Designing a minibinder against a bacterial pyrophosphokinase

The site on this target, 2-amino-4-hydroxy-6-hydroxymethyldihydropteridine pyrophosphokinase from Alphaproteobacteria, posed a problem of mixed chemistry. Nonpolar side chains from a helix, a strand and proline-rich loops lay among acidic and basic residues, so a binder had to cover the oily surface without leaving charges or backbone groups stranded away from water.

Target sequence: MILLGLGSNLTGGVYDSPQAVLMAALAQMADRGIHVEKLSPFYETEPVPKSDQPWFVNAVAAVTTDLAPRSLLKTLHDIEENLGRSRRIRWEARIIDLDILAYDDKILPSEDVWSEKAEALLPDDIIIPHPRLHERLFVLKPLSDLAPMWRHPVFGDTVDCYIATIEAQGSPGAIRKLDVPNPEKR

Starting binder, 69 residues: MTEEELAFRGAYLLAQYFNENDNSEAIAVLFSGPPDAKKVSDKAAILAAEGDLDEAVKLVEDYVEKEKQ

Predicted structure:
């Protein structure tokens, strides 16, 4: 299972909302050889540390692709750049973040290197699974909904195990499912 | 409601339905690049956003079945 993290707290250009930005990113994937197979519920998440920034919208997608991990990462960066080109802003704010959370059971660069020095690796190194996914509710909540049986390739624990640990220590910010009105209930 | 909001709502509702029903082929159609699949997904999103989820689901499922033949 190849898992992608999606996040945005910015709007601008041709998009009305962060969730529209996420959908636009997903819509660019098929032409680039990335096929969406599952899409989690979207979550609104409070910035941490708390600030006047807009709340984030976060999601997780399960995909298939013939792209190797480094080529996949480059392709995701190209999608981020393409969406950013629709904004004519003098500051360098990114409109969307796309991350590789997991690529099957792969541990890159290796299990030993991943465990010992993930934060000490050079910026050009690919690190899979994502070195911080197990610490982030805005990844874990949508991932729990999408793939409740998924286990971390390095630690072997379930997503709900990490959620419980974080919530027992006090949540750093609010997180809730995005409210999407059902037209039938008007 | 803008066309963008309508498209988001419809596609999102369909994606959640197909995710809950383990229909990854239908989800792939929602985000497909080919013009035929895009026409189907756009029409289905409008139907779902207007409250006709059953018809929207059928439209996508019929497309998936036709492409297998």
């Amino acid at each position: 299972m190849i898992l992608l993290g999606l996040g945005s707290n910015l709007t601008g250009g041709v998009y009305d909302s962060p969730q529209a930005v996420l959908m636009a990113a997903l819509a660019q994937m098929a032409d680039r050889g990335i096929h969406v197979e599952k899409l989690s519920p979207f979550y609104e998440t409070e910035p941490v540390p708390k600030s006047d920034q807009p709340w984030f919208v976060n999601a997780v997608a399960a995909v298939t692709t013939d792209l190797a991990p480094r080529s996949l990462l480059k392709t995701l960066h190209d999608i981020e750049e393409n969406l950013g080109r629709s904004r004519r802003i003098r500051w360098e704010a990114r409109i969307i973040d796309l991350d590789i959370l997991a690529y099957d059971d792969k541990i890159l660069p290796s299990e030993d290197v991943w465990s010992e020095k993930a934060e000490a690796l050079l910026p050009d190194d690919i690190i899979i699974p994502h070195p911080r996914l197990h610490e982030r509710l805005f990844v874990l909540k949508p991932l729990s909904d999408l793939a409740p049986m998924w286990r971390h390739p390095v630690f072997g624990d379930t997503v709900d195990c990490y959620i419980a640990t974080i919530e027992a220590q006090g949540s750093p910010g609010a997180i809730r499912k995005l409210d999407v009105p059902n037209p039938e209930k008007r | 409601m803008t066309e963008e909001e309508l498209a988001f709502r419809g596609a999102y509702l369909l994606a959640q339905y197909f995710n809950e029903n383990d229909n990854s082929e239908a989800i792939a159609v929602l985000f497909s690049g080919p013009p035929d699949a895009k026409k189907v997904s756009d029409k289905a999103a409008i139907l779902a956003a207007e409250g006709d989820l059953d018809e929207a689901v059928k439209l996508v499922e019929d497309y998936v079945e036709k492409e297998k033949q």

All structures were models, and every gain, loss or tie in binding was computed rather than measured.

At the start, the binder's first helix laid Phe8 and Tyr12 around target Phe42, while its Gln16 hydrogen-bonded to the target backbone. From the second helix, binder Phe31 reached target Met23, Leu26, Val36 and Leu39. Each mutant was built on the running best and compared with it.

1. N19H/A48V was predicted to destabilize the complex severely. Binder Asn19, in the first helix, had grazed target Lys38 and Leu39, and Ala48, in the third, had just reached target Pro183. The mutant could not be placed reliably, leaving no new contacts to interpret. Both substitutions added bulk, so crowding was possible, but neither could be singled out.

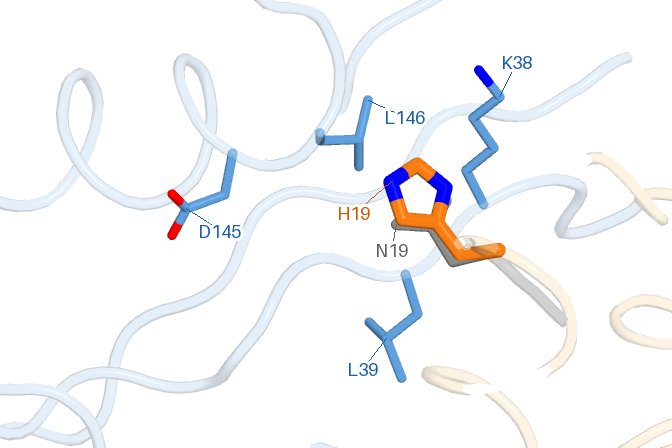
N19H laid onto the earlier pose near target Lys38 and Leu39, with the old side chain gray, the new one orange and target residues blue. The close-ups each come from a single predicted structure, whose polar contacts are dashed; the text counts only contacts that most of the models share.

2. With M1L/A28R, predicted binding was improved. Neither methionine nor leucine at the binder's N-terminus held a steady contact. In the second helix, Ala28 had only brushed target Val36, whereas Arg28 lay against target Glu37, formed a salt bridge with it and hydrogen-bonded to Thr64. A long, positive side chain beside an exposed carboxylate was the likelier source of the gain. This mutant became the running best.

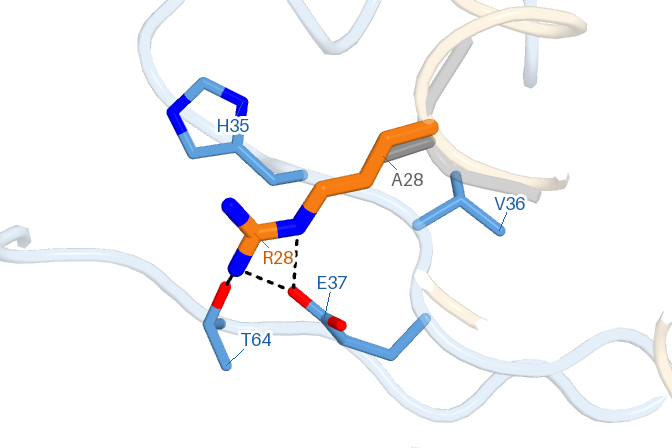
A28R with target Val36, Glu37 and Thr64.

3. E4R/F31A ranked far lower and gave no trustworthy model of the complex. Binder Glu4, early in the first helix, had touched target Tyr15 and Ala20 and hydrogen-bonded to the backbone of Asp16, despite sharing that residue's charge. Arginine might have relieved the repulsion, but alanine at 31 removed the ring covering the target's nonpolar patch. The two effects could not be separated.

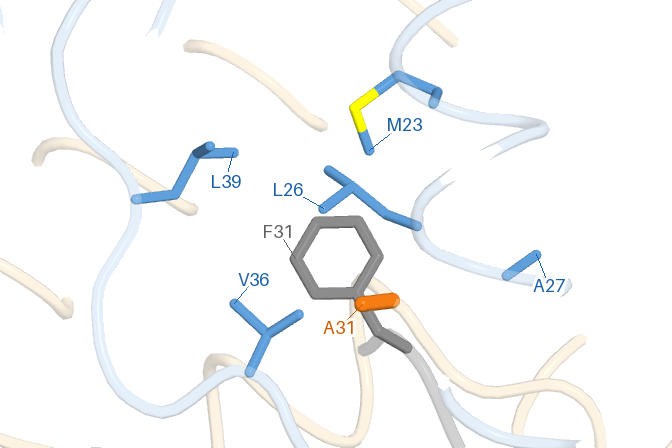
F31A with target Met23, Leu26, Val36 and Leu39.

4. Predicted affinity was much lower for A11L/S24N. Leu11, in the binder's first helix, made fuller contact with target Met23 than alanine had, and residue 24, in the second, moved from target Glu37 to Lys38. The binder shifted, bringing its Phe8 against target Tyr15, Ala20 and Ala24 and costing Glu4 its hydrogen bond. The larger side chains may have forced this move, though the contacts did not explain so heavy a penalty.

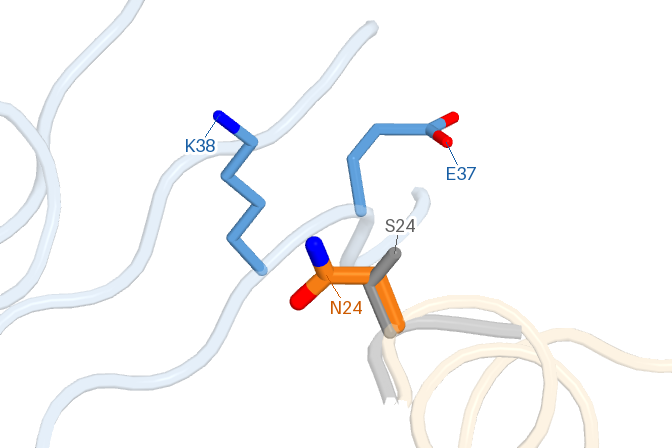
S24N beside target Glu37 and Lys38, with the old binder laid onto the new pose.

5. R28L/G33E sharply reduced predicted binding. Binder Leu28 rested on target His35 and could make neither the salt bridge to Glu37 nor the hydrogen bond to Thr64. Glu33, replacing a glycine in the loop after the second helix, pressed against target Asp31. Losing an attractive charge pair and bringing acids together could each have hurt, as could restricting a flexible loop.

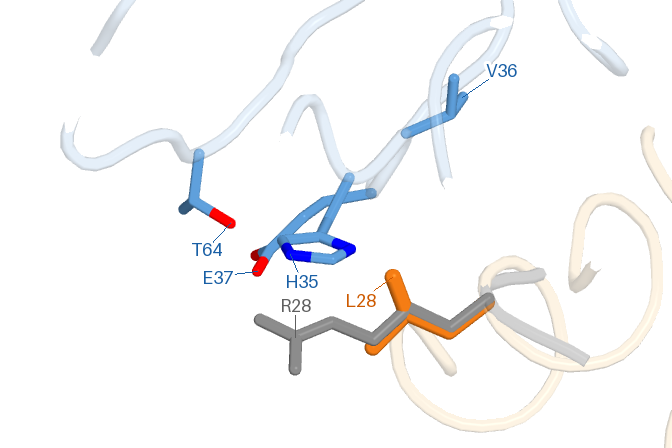
R28L with target His35, Glu37 and Thr64.

6. L13Y/F31V ranked lower. In the binder's first helix, Tyr13 extended leucine's contacts along the target loop from Val180 to Pro183 and added hydrogen bonds to its backbone. Val31, however, kept only target Leu26 and Val36, giving up Met23 and Leu39, and binder Gln16 lost its hydrogen bond to target Ser40. I suspect that thinner coverage of the nonpolar patch outweighed whatever the tyrosine contributed.

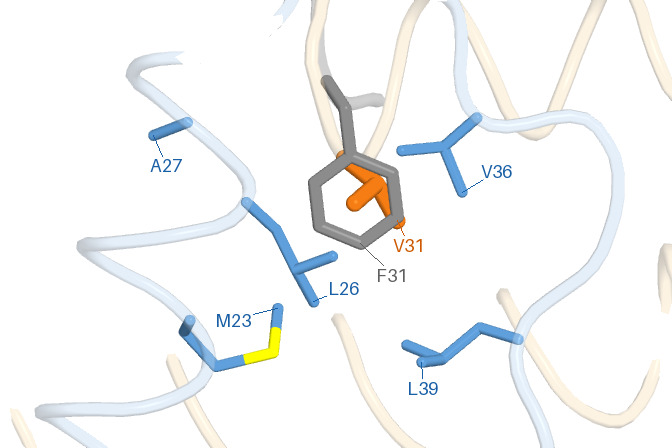
F31V among target Met23, Leu26, Val36 and Leu39.

7. N19A/E50K was predicted to stabilize the complex. Where binder Asn19 had skimmed target Lys38 and Leu39, alanine settled against Ser40 and Pro41. In the third helix, Glu50 had been marginally near target Pro183, and lysine found no lasting partner. The binder shifted, with Phe8 gaining target Tyr15 and Ala24, Tyr12 gaining Gln19, and Glu4 losing its hold on Tyr15 and Asp16. A small methyl group at 19 plausibly let the helix seat more closely, although the added positive charge may also have helped. Both substitutions were carried forward.

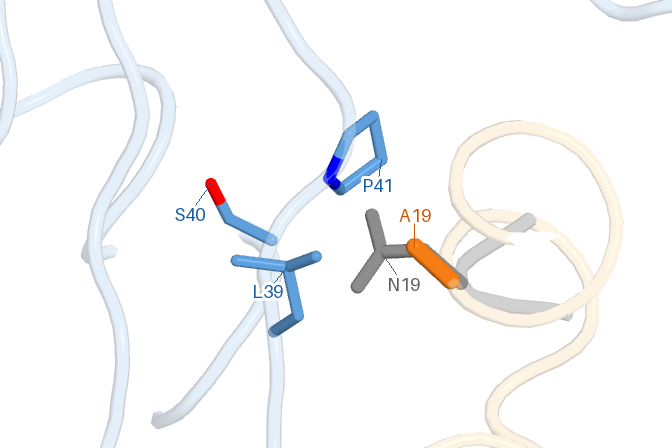
N19A near target Leu39, Ser40 and Pro41, with the old binder laid onto the new pose.

8. R28K/S41A left predicted binding essentially unchanged. Binder Lys28 preserved the contact and salt bridge with target Glu37, and residue 41, in the third helix, stayed off the interface. Binder Ser32 picked up target His35 and a hydrogen bond to the Val36 backbone, without evident net benefit. Either long basic residue therefore seemed adequate at 28, and the running best kept its arginine.

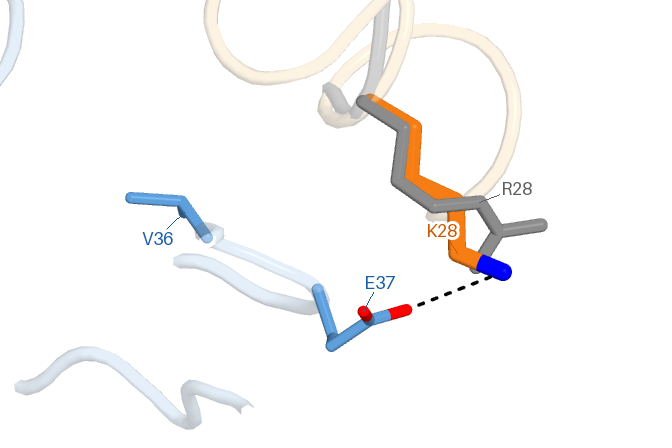
R28K with target Val36 and Glu37.

9. For L13I/F31Y, predicted affinity was far lower. Binder Ile13 retained target Pro181 and added Pro183, while Tyr31 retained Met23, Leu26 and Val36 but lost Leu39. Nearby, binder Gln16 let go of target Pro181, and Tyr17 of Pro183. A hydroxyl is costly to bury without a partner, which may have counted against Tyr31, though a β-branched residue could also have disturbed the first helix.

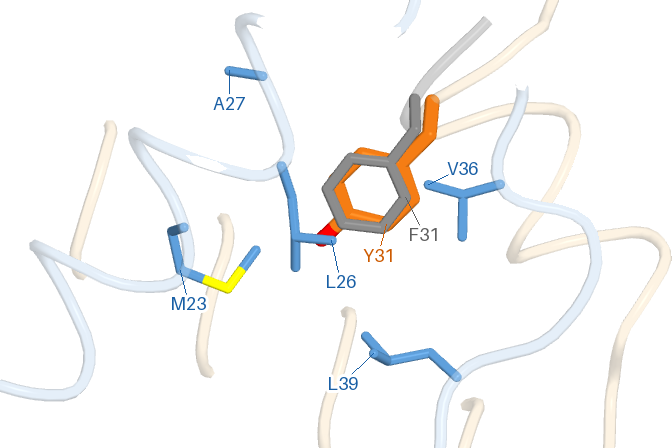
F31Y with target Met23, Leu26, Val36 and Leu39.

10. L1I/A19D ranked much lower. Binder residue 1 lost only a faint contact with target Asp16. Asp19 gave up alanine's seat on target Ser40 and Pro41 and hovered near Lys38 and Leu39, forming no salt bridge. The pose shifted, and the first helix lost contacts with target Gln19, Met23 and Pro181 despite new hydrogen bonds to Ser17 and Phe42. Together with the asparagine and histidine results, this suggested that position 19 suited a small nonpolar residue.

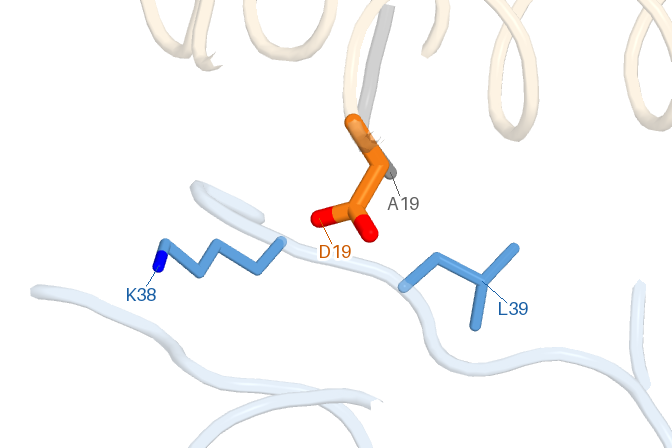
A19D near target Lys38 and Leu39, with the old binder laid onto the new pose.

11. Q16Y/A26R was predicted to be strongly destabilizing, and no convincing arrangement of the two proteins emerged. Binder Gln16 had fitted among target Pro41, Phe42 and Pro181 and hydrogen-bonded to the backbones of Phe42 and Leu178. A rigid phenol could hardly have reproduced that amide geometry. Ala26, in the second helix, had no regular target contact, but arginine there might have affected the binder's own fold.

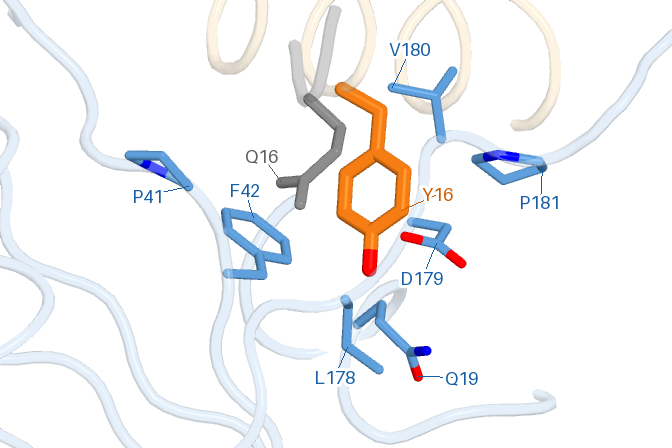
Q16Y with target Pro41, Phe42, Leu178 and Pro181.

12. Predicted binding was reduced by Y12R/L53I. Binder Arg12 kept target Gln19 and Met23 and gained a salt bridge to Asp16 and a hydrogen bond to Ser17, but abandoned Phe42. In the fourth helix, Ile53 held target Pro181 and Pro183 while losing Asn182. Exposed polar interactions compete with water, and here they apparently failed to repay the lost aromatic contact and the altered fit at 53.

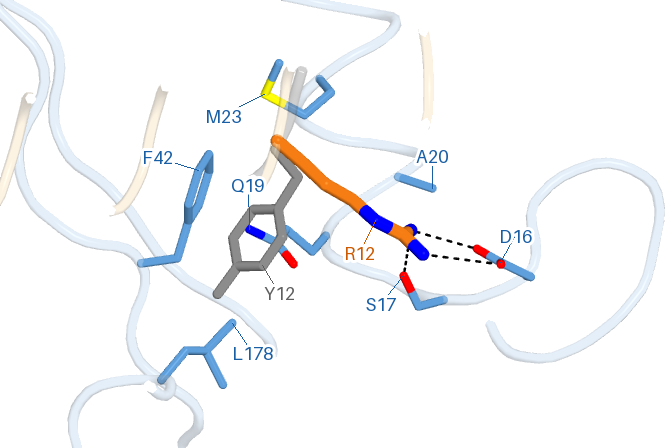
Y12R with target Asp16, Ser17, Gln19, Met23 and Phe42.

13. F8L/P34K ranked higher. Binder Leu8 stayed against target Tyr15, Met23 and Ala24, dropping only Ala20, and loop residue 34 had no persistent target contact as either proline or lysine. The contacts did not account for the gain. Leucine may have fitted the target helix with less strain, or lysine may have relaxed the loop or improved the overall charge balance. The pair entered the running best.

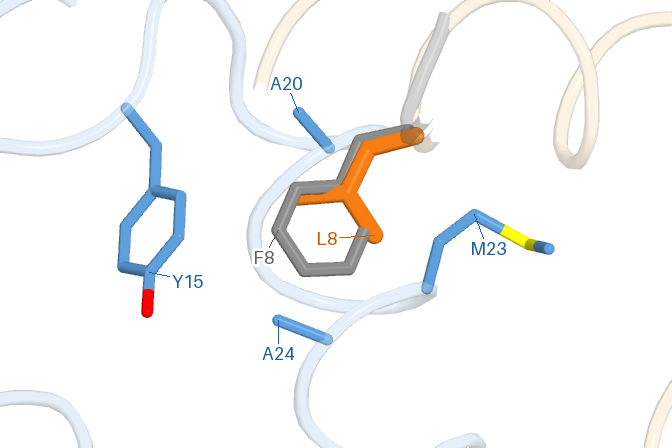
F8L with target Tyr15, Ala20, Met23 and Ala24.

14. A11S/F31Y lowered predicted affinity greatly. Binder Ser11, like alanine, scarcely reached target Met23, and Tyr31 again lost Leu39. Binder Gln16 also parted from target Pro41 and Pro181, and Glu20 from Lys177. A large penalty had now accompanied Tyr31 alongside different substitutions, strengthening the inference that its hydroxyl was unwelcome, although it was never tested alone.

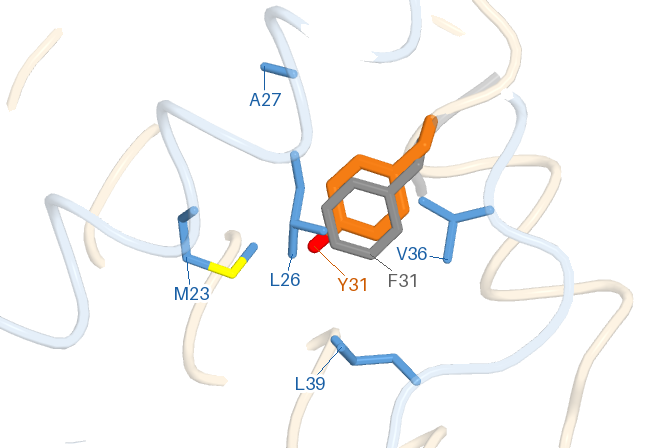
F31Y beside target Met23, Leu26, Val36 and Leu39.

15. F31G/L53W was predicted to destabilize the complex markedly. The binder adopted a different pose, with Gly31 only skirting target Met23, Ala24 and Ala27, and Trp53 leaving the Pro181 to Pro183 stretch for a glancing contact with Arg186. Glycine offered no side chain to the nonpolar patch and tends to weaken helices, while tryptophan may have been too large for leucine's place.

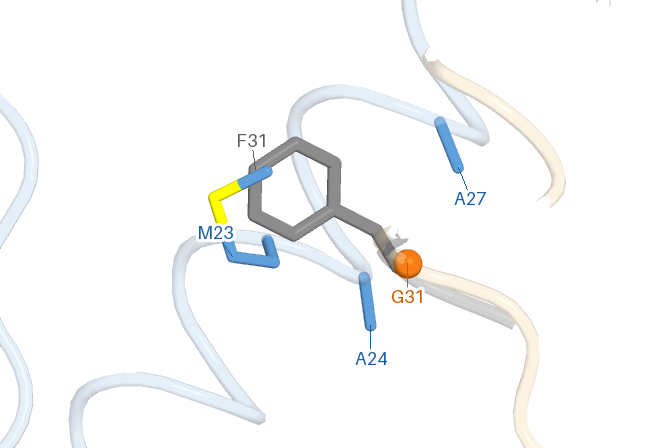
F31G near target Met23, Ala24 and Ala27, with the old binder laid onto the new pose.

16. Y12M/Q16E ranked far lower. Binder Met12 kept target Gln19 and Met23 but, like arginine, lost Phe42. Glu16 still touched target Phe42, yet lost both prolines and its backbone hydrogen bonds, and binder Ala19 lifted off target Ser40 and Pro41. Glutamate matches glutamine in shape but cannot donate a hydrogen bond from its side chain, which probably contributed to the loss.

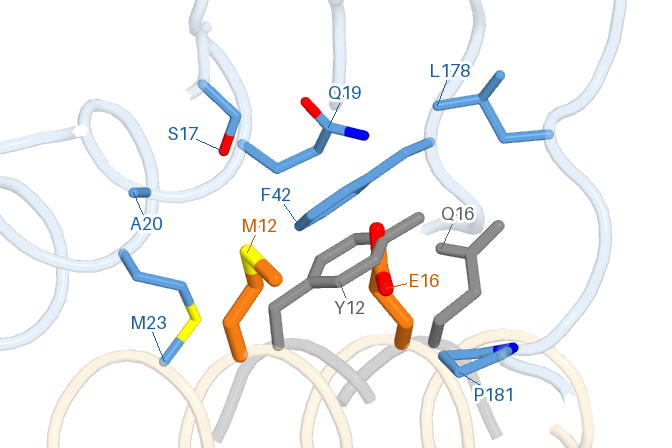
Y12M/Q16E with target Gln19, Met23, Phe42, Leu178 and Pro181.

The best design overall was mutant 13, which carried M1L/F8L/N19A/A28R/P34K/E50K. It ranked far above the start, and its interface was predicted with confidence.

Final sequence: LTEEELALRGAYLLAQYFAENDNSEAIRVLFSGKPDAKKVSDKAAILAAKGDLDEAVKLVEDYVEKEKQ

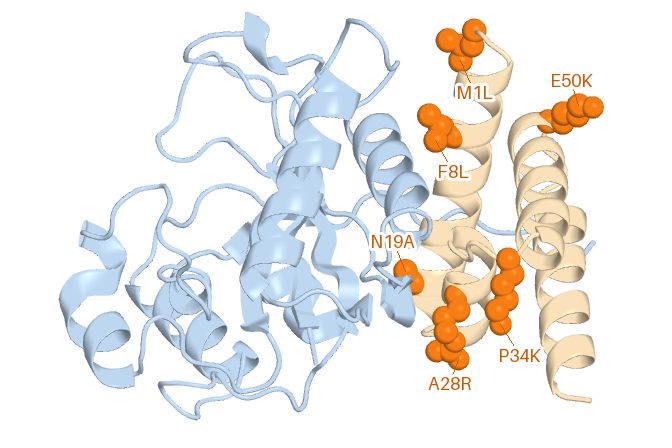
The final complex, with the target pale blue, the binder pale orange and side chains that differ from the start as orange spheres.

Since substitutions always came in pairs, the preferences of single positions remained inferences. The predictions favored phenylalanine at binder position 31, covering target Met23, Leu26, Val36 and Leu39; every mutant with a smaller residue or tyrosine there ranked lower. Along the first helix, they favored leucine at 8 against the target helix, an aromatic ring at 12 against target Phe42, glutamine at 16 to hydrogen-bond with the backbone, and alanine at 19 against target Ser40 and Pro41. Around the edge, they favored arginine or lysine at 28 to pair with target Glu37 and leucines at 13 and 53 along the proline-rich loop, with binder Glu20 bridging to target Lys177. They argued against larger polar residues at 19, an acid or bulky ring at 16, an acid beside target Asp31, and giving up close nonpolar contact for additional polar bonds.